# Side-chain swaps in a minibinder against an Xcc1710-like domain-containing protein

Target sequence: MKLTLETSAANLISAWEPDAIRVGKNWLRGHLILSSQHIIRDWAVTAPEALQAHDLKPAIDLGPKIILLGTGNRMVLPDINLMTELASQGIGLEIMDTPAACRTYNVLIHEYRDVVAALFIG

Starting binder sequence: MSVLELIKKEREKSRSFQKELQKDVKENGLSPESKKLYQEFYKYQQEAKKTSELIAEYEENGRDFFDFR

The site on the Xcc1710-like protein centred on a strand, Gly92 to Met96. It also took in the target's Met75 to Asp79 loop and two helices, one bearing Ile80, Met83 and Thr84, the other Arg103, Val107, Leu108 and Glu111. The 69-residue binder met this surface with two helices.

All structures and binding effects described here were computed, and none was measured. Each trial applied one or more swaps to the best binder so far, called the working design.

## The target loop and flanking helices

Trial 1 changed arginine 11 to threonine, tyrosine 38 to phenylalanine and glutamate 53 to methionine. Arg11 had lain against target Ile66, Glu94 and Leu108, and Glu53 had formed a salt bridge with target Arg103. Tyr38 had sat among target Leu77, Asp79, Ile80, Met83 and Ile95, hydrogen bonding to the Pro78 backbone. The predicted effect was negative. No reliable bound arrangement emerged. Losing the tyrosine hydroxyl or the salt bridge may have contributed.

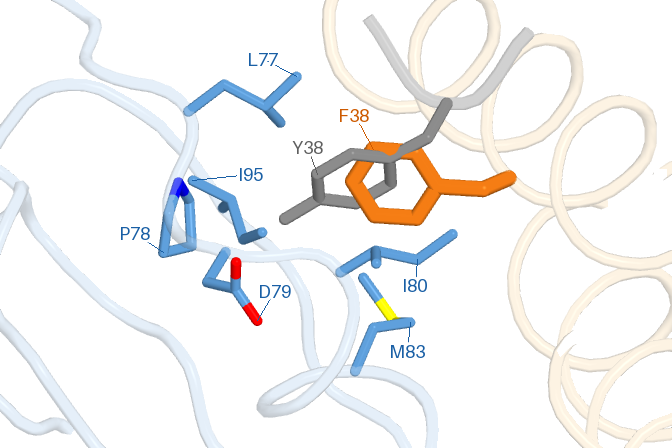
Tyrosine 38 to phenylalanine near target Leu77 to Ile80, with the old side chain gray, the new one orange and target residues blue. Throughout, dashed lines are the polar contacts of just the one model drawn; some don't hold up in repeat predictions, and the text doesn't count them.

Trial 2 changed tyrosine 38 to glutamine, at the same target loop, and arginine 69 to leucine, at a terminus without steady target contact. The variant underperformed in silico and could not be placed with confidence. Glutamine can hydrogen bond, but probably could not replace the ring's broad nonpolar surface.

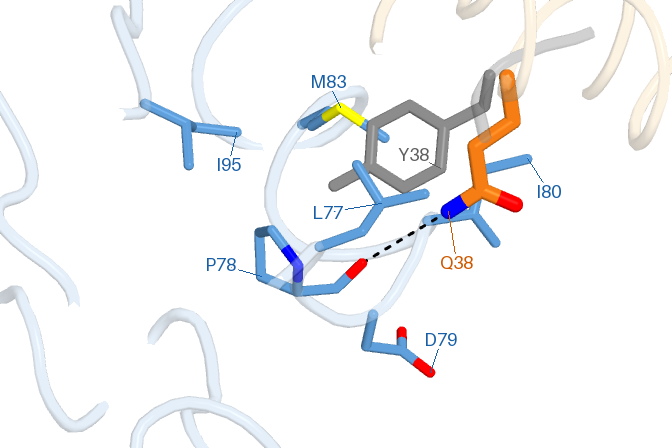
Tyrosine 38 to glutamine beside target Leu77, Pro78, Ile80 and Met83.

Trial 3 swapped leucine 4 to tryptophan, early in the first helix, where leucine had touched target Val107. The modelled interaction got weaker, and the binder's placement became uncertain. The indole may have been too bulky to rest against this target helix.

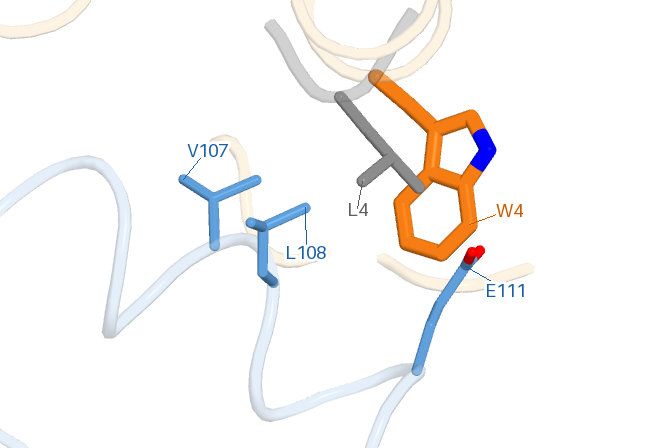
Leucine 4 to tryptophan, laid onto the earlier pose, with target Val107, Leu108 and Glu111.

Trial 4 combined leucine 21 to phenylalanine, glutamine 22 to arginine and leucine 30 to methionine. Leu21 had touched target Ile80 and Thr84, Gln22 target Thr84 and Ala87, and the loop residue Leu30 target Ile80. The variant came out far behind in the prediction, with no dependable pose. Larger or longer side chains may have crowded the target helix they all faced.

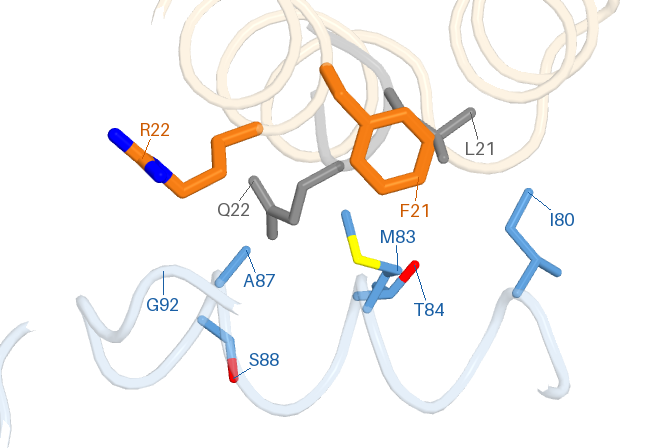
Glutamine 22 to arginine and leucine 21 to phenylalanine, with target Ile80, Met83, Thr84 and Ala87.

## The first binder helix and the tail

Trial 5, still on the starting sequence, swapped arginine 11 to methionine, facing target Ile66, Glu94 and Leu108. This was predicted to strengthen binding and entered the working design. Met11 kept the same neighbours, while target Met83 gained contact with binder Leu21 and lost it with Tyr42. Methionine probably suited the partly hydrophobic patch by offering a flexible chain with no charge to bury.

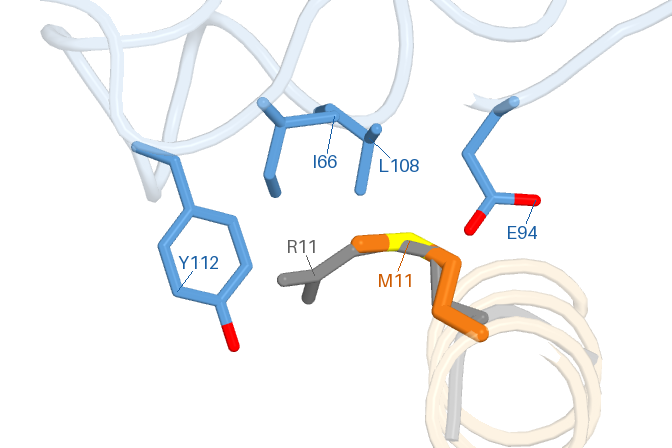
Arginine 11 to methionine among target Ile66, Glu94, Leu108 and Tyr112.

Trial 6 changed phenylalanine 65 to proline, at a tail position with no lasting target contact. The prediction was essentially unchanged, and the swap was not kept. Proline also stayed clear of the target, which may explain the indifference.

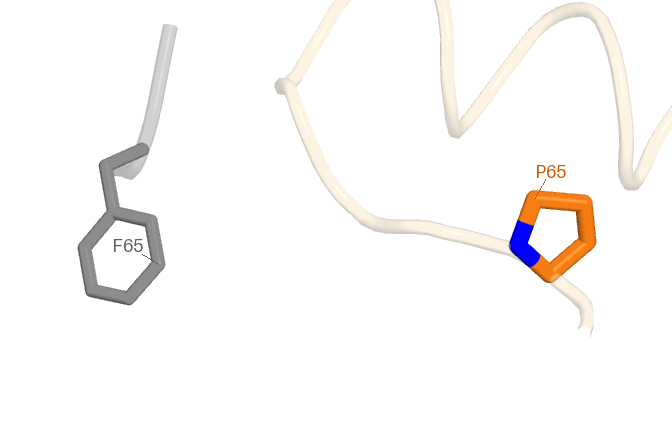
Phenylalanine 65 to proline, with the old binder laid onto the new pose and no target residue near enough to draw.

Trial 7 swapped leucine 21 to alanine, where leucine had rested on target Ile80 and Met83. The modelled interaction got much weaker, and no trustworthy pose remained. A methyl group was probably too short to cover this hydrophobic patch.

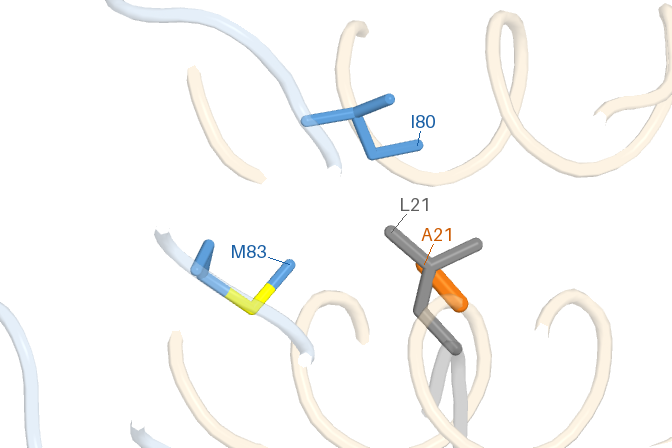
Leucine 21 to alanine, laid onto the earlier pose, with target Ile80 and Met83.

## The target strand and its surroundings

Trial 8 combined isoleucine 7 to valine, arginine 15 to lysine and tyrosine 38 to phenylalanine. Ile7 had touched target Thr104, Val107 and Leu108, Arg15 had touched target Gly92, and Tyr38 had bonded to the target loop. The predicted effect was strongly negative, and the geometry was unresolved. Though each swap was conservative, the set trimmed nonpolar surface and removed a hydrogen-bonding hydroxyl, losses that may have added up.

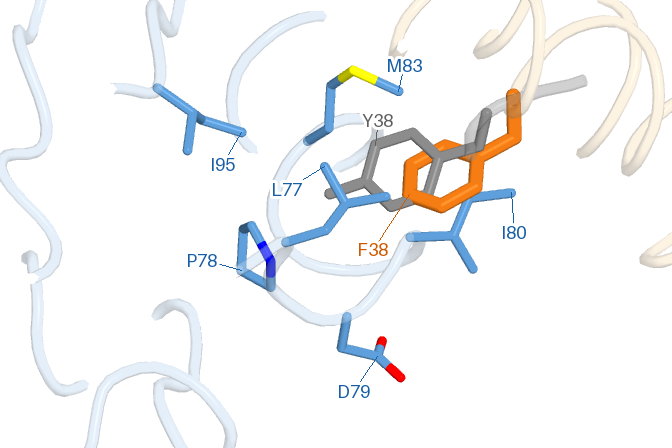
Tyrosine 38 to phenylalanine beside target Pro78, Asp79, Ile80 and Met83.

Trial 9 changed glutamine 18 to tryptophan, serine 34 to methionine and tyrosine 38 to valine. Gln18 had touched target Met83 and hydrogen bonded to the Leu93 backbone, Ser34 had grazed target Ile80, and Tyr38 had held the target loop. The variant underperformed badly in silico and had no reliable placement. Disrupted backbone bonds at both strand and loop were a plausible cause.

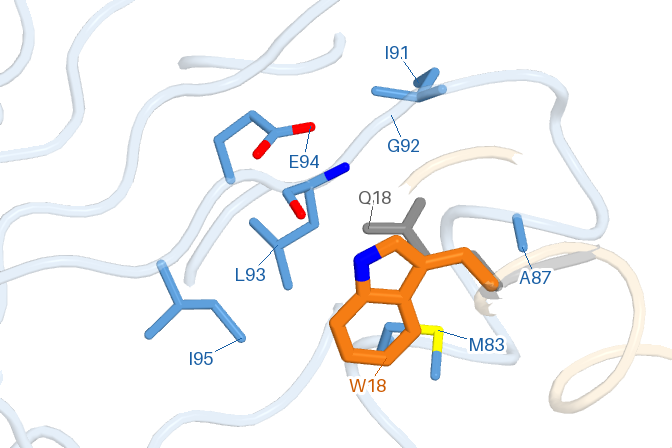
Glutamine 18 to tryptophan, laid onto the earlier pose, with target Met83, Ala87 and Ile91 to Ile95.

Trial 10 combined leucine 4 to isoleucine, serine 16 to glutamate and glutamine 22 to leucine. Leu4 had touched target Val107 and Glu111, Gln22 had met target Thr84, Ala87 and Ser88, and Ser16 had no steady partner. The set came out behind in the prediction. Leu22 kept glutamine's neighbours and Glu16 stayed free, but Ile4 only brushed its partners, and binder Val3 lost target Val107. Looser packing at that end may have been responsible.

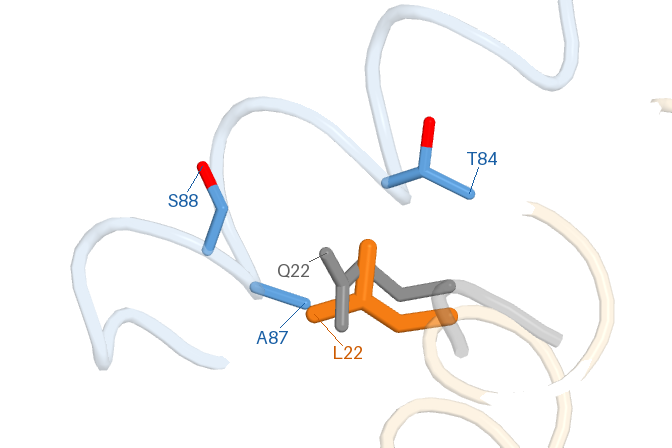
Glutamine 22 to leucine beside target Thr84, Ala87 and Ser88.

Trial 11 changed lysine 8 to leucine and glutamine 18 to asparagine. Lys8 had formed a salt bridge with target Glu111 and touched Tyr112, while Gln18 had bonded to the target strand. The pair was predicted to weaken binding greatly, and the pose was uncertain. Leucine cannot form a salt bridge, and the shorter asparagine may not have reached the strand.

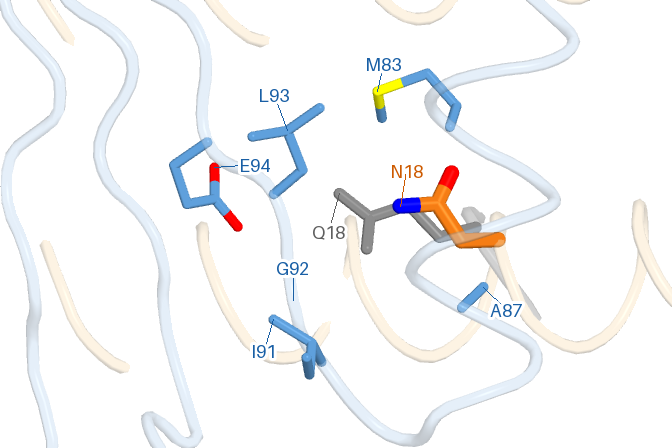
Glutamine 18 to asparagine near target Met83, Gly92 and Leu93.

Trial 12 combined serine 14 to glutamine, leucine 30 to methionine and glutamine 39 to methionine. Ser14 had hydrogen bonded to target Glu94, while Leu30 and Gln39 had touched target Ile80 and Leu77, respectively. The modelled interaction got far weaker, leaving no dependable contacts to inspect. Glutamine may have been too long for serine's place, though the other swaps could also have contributed.

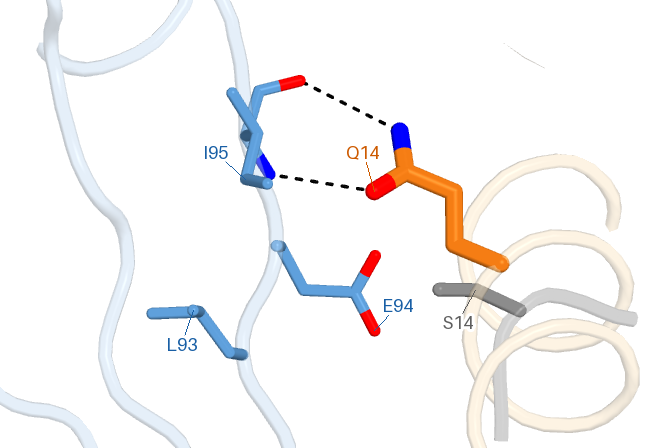
Serine 14 to glutamine beside target Leu93, Glu94 and Ile95.

## The second binder helix

Trial 13 changed serine 52 to threonine and phenylalanine 65 to proline, neither of which had steadily touched the target. The pair outperformed the working design in silico and replaced it. Both positions stayed off the interface. Binder Tyr42 gained target Met83 and Ala56 gained target Arg103, while Val3, Ile7 and Lys8 lost target Val107, Leu108 and Tyr112, respectively. Since proline alone had been neutral, Thr52 probably mattered, alone or with it, but the contacts did not show why.

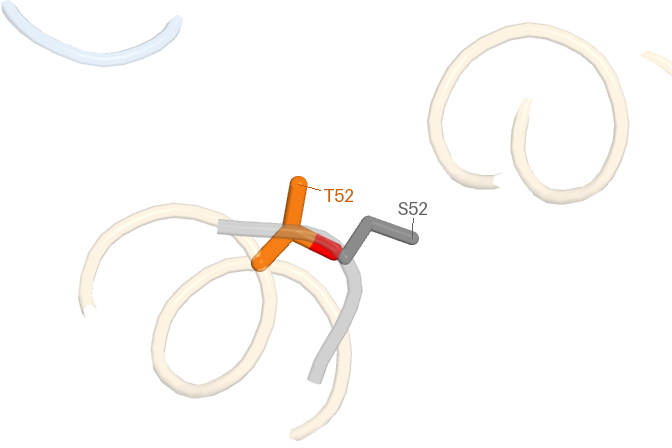
Serine 52 to threonine, with no target residue near enough to draw.

Trial 14 combined glutamine 22 to leucine, tyrosine 42 to phenylalanine and lysine 49 to valine. Gln22 had touched target Ala87, Lys49 target Met96, and Tyr42 target Met75, Leu77, Met83 and Ile95. The predicted effect was positive, and all three were kept. Leu22 reached target Thr84, Ala87 and Ser88, Phe42 lay along target Met75, Val76 and Leu77, and Val49 spanned target Met75 and Met96. Less polar side chains plausibly suited these largely nonpolar surfaces, although no single swap could be credited.

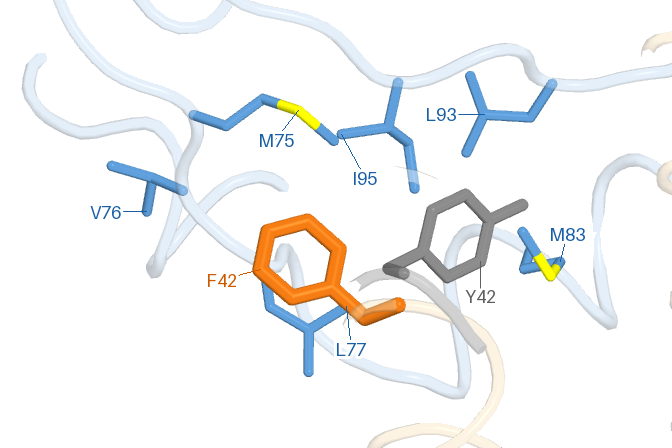
Tyrosine 42 to phenylalanine near target Met75, Val76, Leu77 and Ile95.

Trial 15 changed isoleucine 7 to leucine, phenylalanine 42 to methionine and alanine 56 to leucine. Ile7 had touched target Thr104, Val107 and Leu108, Phe42 the target loop, and Ala56 target Arg103. The variant came out behind in the prediction. Leu7 retained only target Val107, Met42 touched target Leu77 and Ile95 but left Met75 and Val76, and Leu56 stayed on target Arg103. Binder Tyr38 and Val49 also lost some contact with the loop, suggesting a poorer fit in both regions.

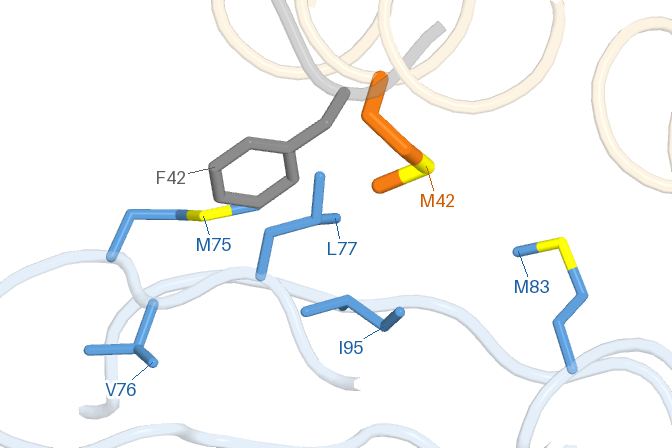
Phenylalanine 42 to methionine near target Met75, Val76, Leu77 and Ile95.

## Where the binder meets the target helices

Trial 16 swapped leucine 21 to isoleucine, where leucine had touched target Ile80, Met83 and Thr84. The modelled interaction got stronger, and the swap was carried forward. Ile21 kept target Ile80 and Met83. On the second helix, Phe41 reached target Ile95, and Gln45 hydrogen bonded to target Glu94 and the Ile95 backbone. Different branching at the same size may have let the binder settle against the strand.

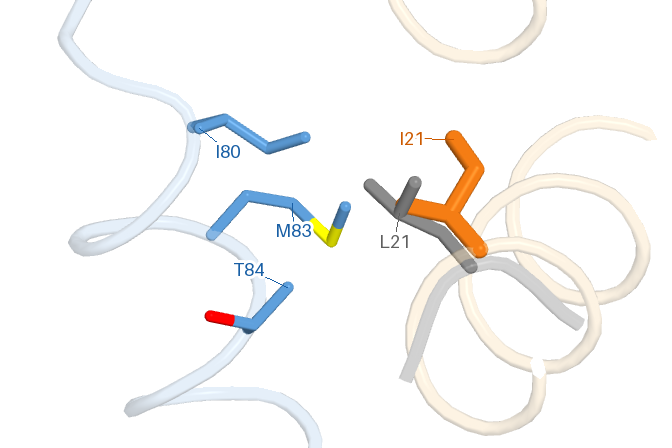
Leucine 21 to isoleucine beside target Ile80, Met83 and Thr84.

Trial 17 swapped isoleucine 7 to glycine, opposite target Thr104, Val107 and Leu108. This was predicted to weaken binding sharply. Gly7 made no lasting contact and binder Phe41 lost target Ile95, although Leu4 gained target Glu111. Glycine probably left the hydrophobic patch uncovered and may have loosened the binder helix.

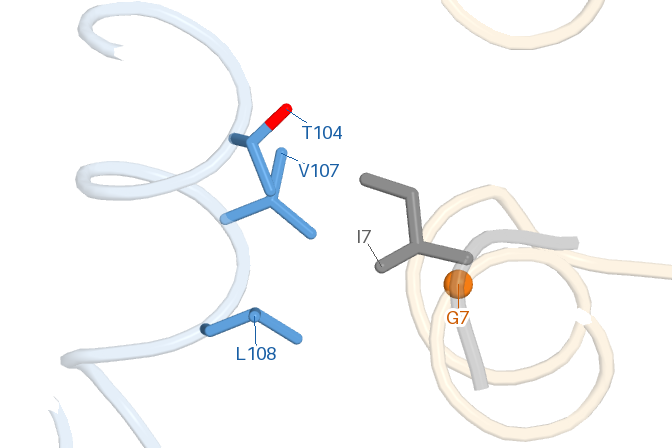
Isoleucine 7 to glycine opposite target Thr104, Val107 and Leu108.

## The strand and its charged border

Trial 18 combined lysine 35 to glutamine, phenylalanine 41 to tyrosine and phenylalanine 68 to valine. Only Phe41 had a steady partner, target Ile95. The set underperformed in silico. Tyr41 exchanged that partner for target Met83 and a hydrogen bond to the Leu93 backbone, Gln35 grazed target Ile80, and Val68 stayed free. The new bond may not have repaid the cost of burying a hydroxyl, though that swap was not tested alone.

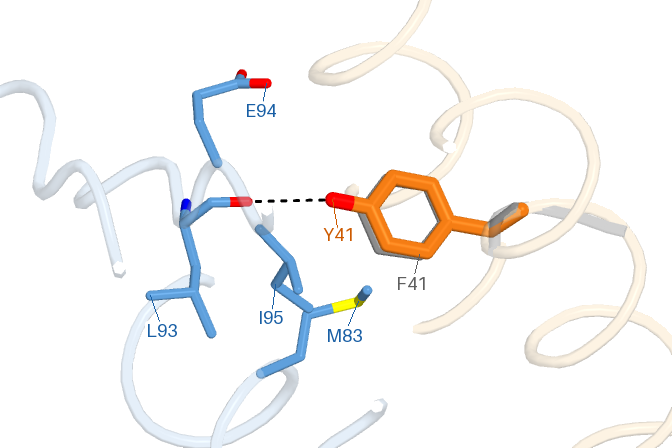
Phenylalanine 41 to tyrosine near target Met83 and Leu93 to Ile95.

Trial 19 changed serine 34 to asparagine, glutamate 53 to arginine and phenylalanine 68 to valine. Ser34 had brushed target Ile80, Glu53 had by now sat near the similarly charged target Asp97, and Phe68 had no steady partner. The set came out ahead in the prediction and was kept. Asn34 still only brushed target Ile80, Val68 stayed free, and Gln45 added packing against target Ile95. Arg53 lay near target Arg103, trading one like-charge pairing for another, so the contacts did not clearly explain the gain.

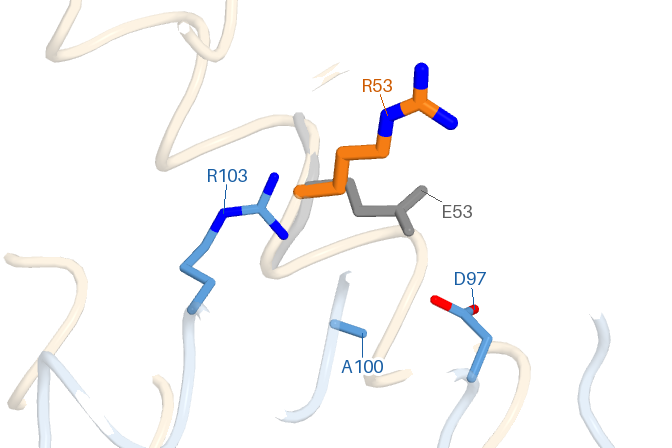
Glutamate 53 to arginine near target Asp97, Ala100 and Arg103.

## The whole interface

The design from trial 19 was the best overall and came out far ahead of the start in the prediction, with a confidently modelled interface. It carried Met11, Ile21, Leu22, Asn34, Phe42, Val49, Thr52, Arg53, Pro65 and Val68.

Final binder sequence: MSVLELIKKEMEKSRSFQKEILKDVKENGLSPENKKLYQEFFKYQQEAVKTTRLIAEYEENGRDPFDVR

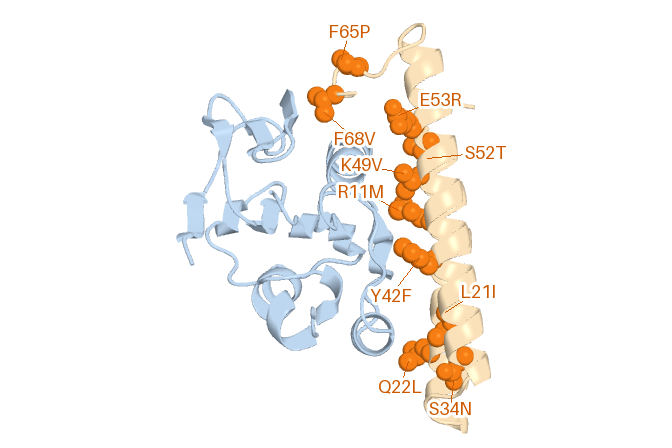
The final complex, with the target pale blue, the binder pale orange and side chains that differ from the start as orange spheres.

The predictions favored closely fitted nonpolar side chains on the first helix: isoleucine at 7 against target Thr104, Val107 and Leu108, methionine at 11 against target Ile66 and Leu108, and isoleucine at 21 against target Ile80 and Met83. Binder Leu22, Phe42 and Val49 were favored as a group.

The favored designs also kept specific polar contacts: Lys8 with target Glu111, Ser14 with target Glu94, Gln18 with the target Leu93 backbone, and Tyr38 with the target loop backbone. Every variant that altered one of these binder residues fell behind, though always with other swaps present. The predictions argued most directly against very small residues at 7 or 21 and a bulky tryptophan at 4.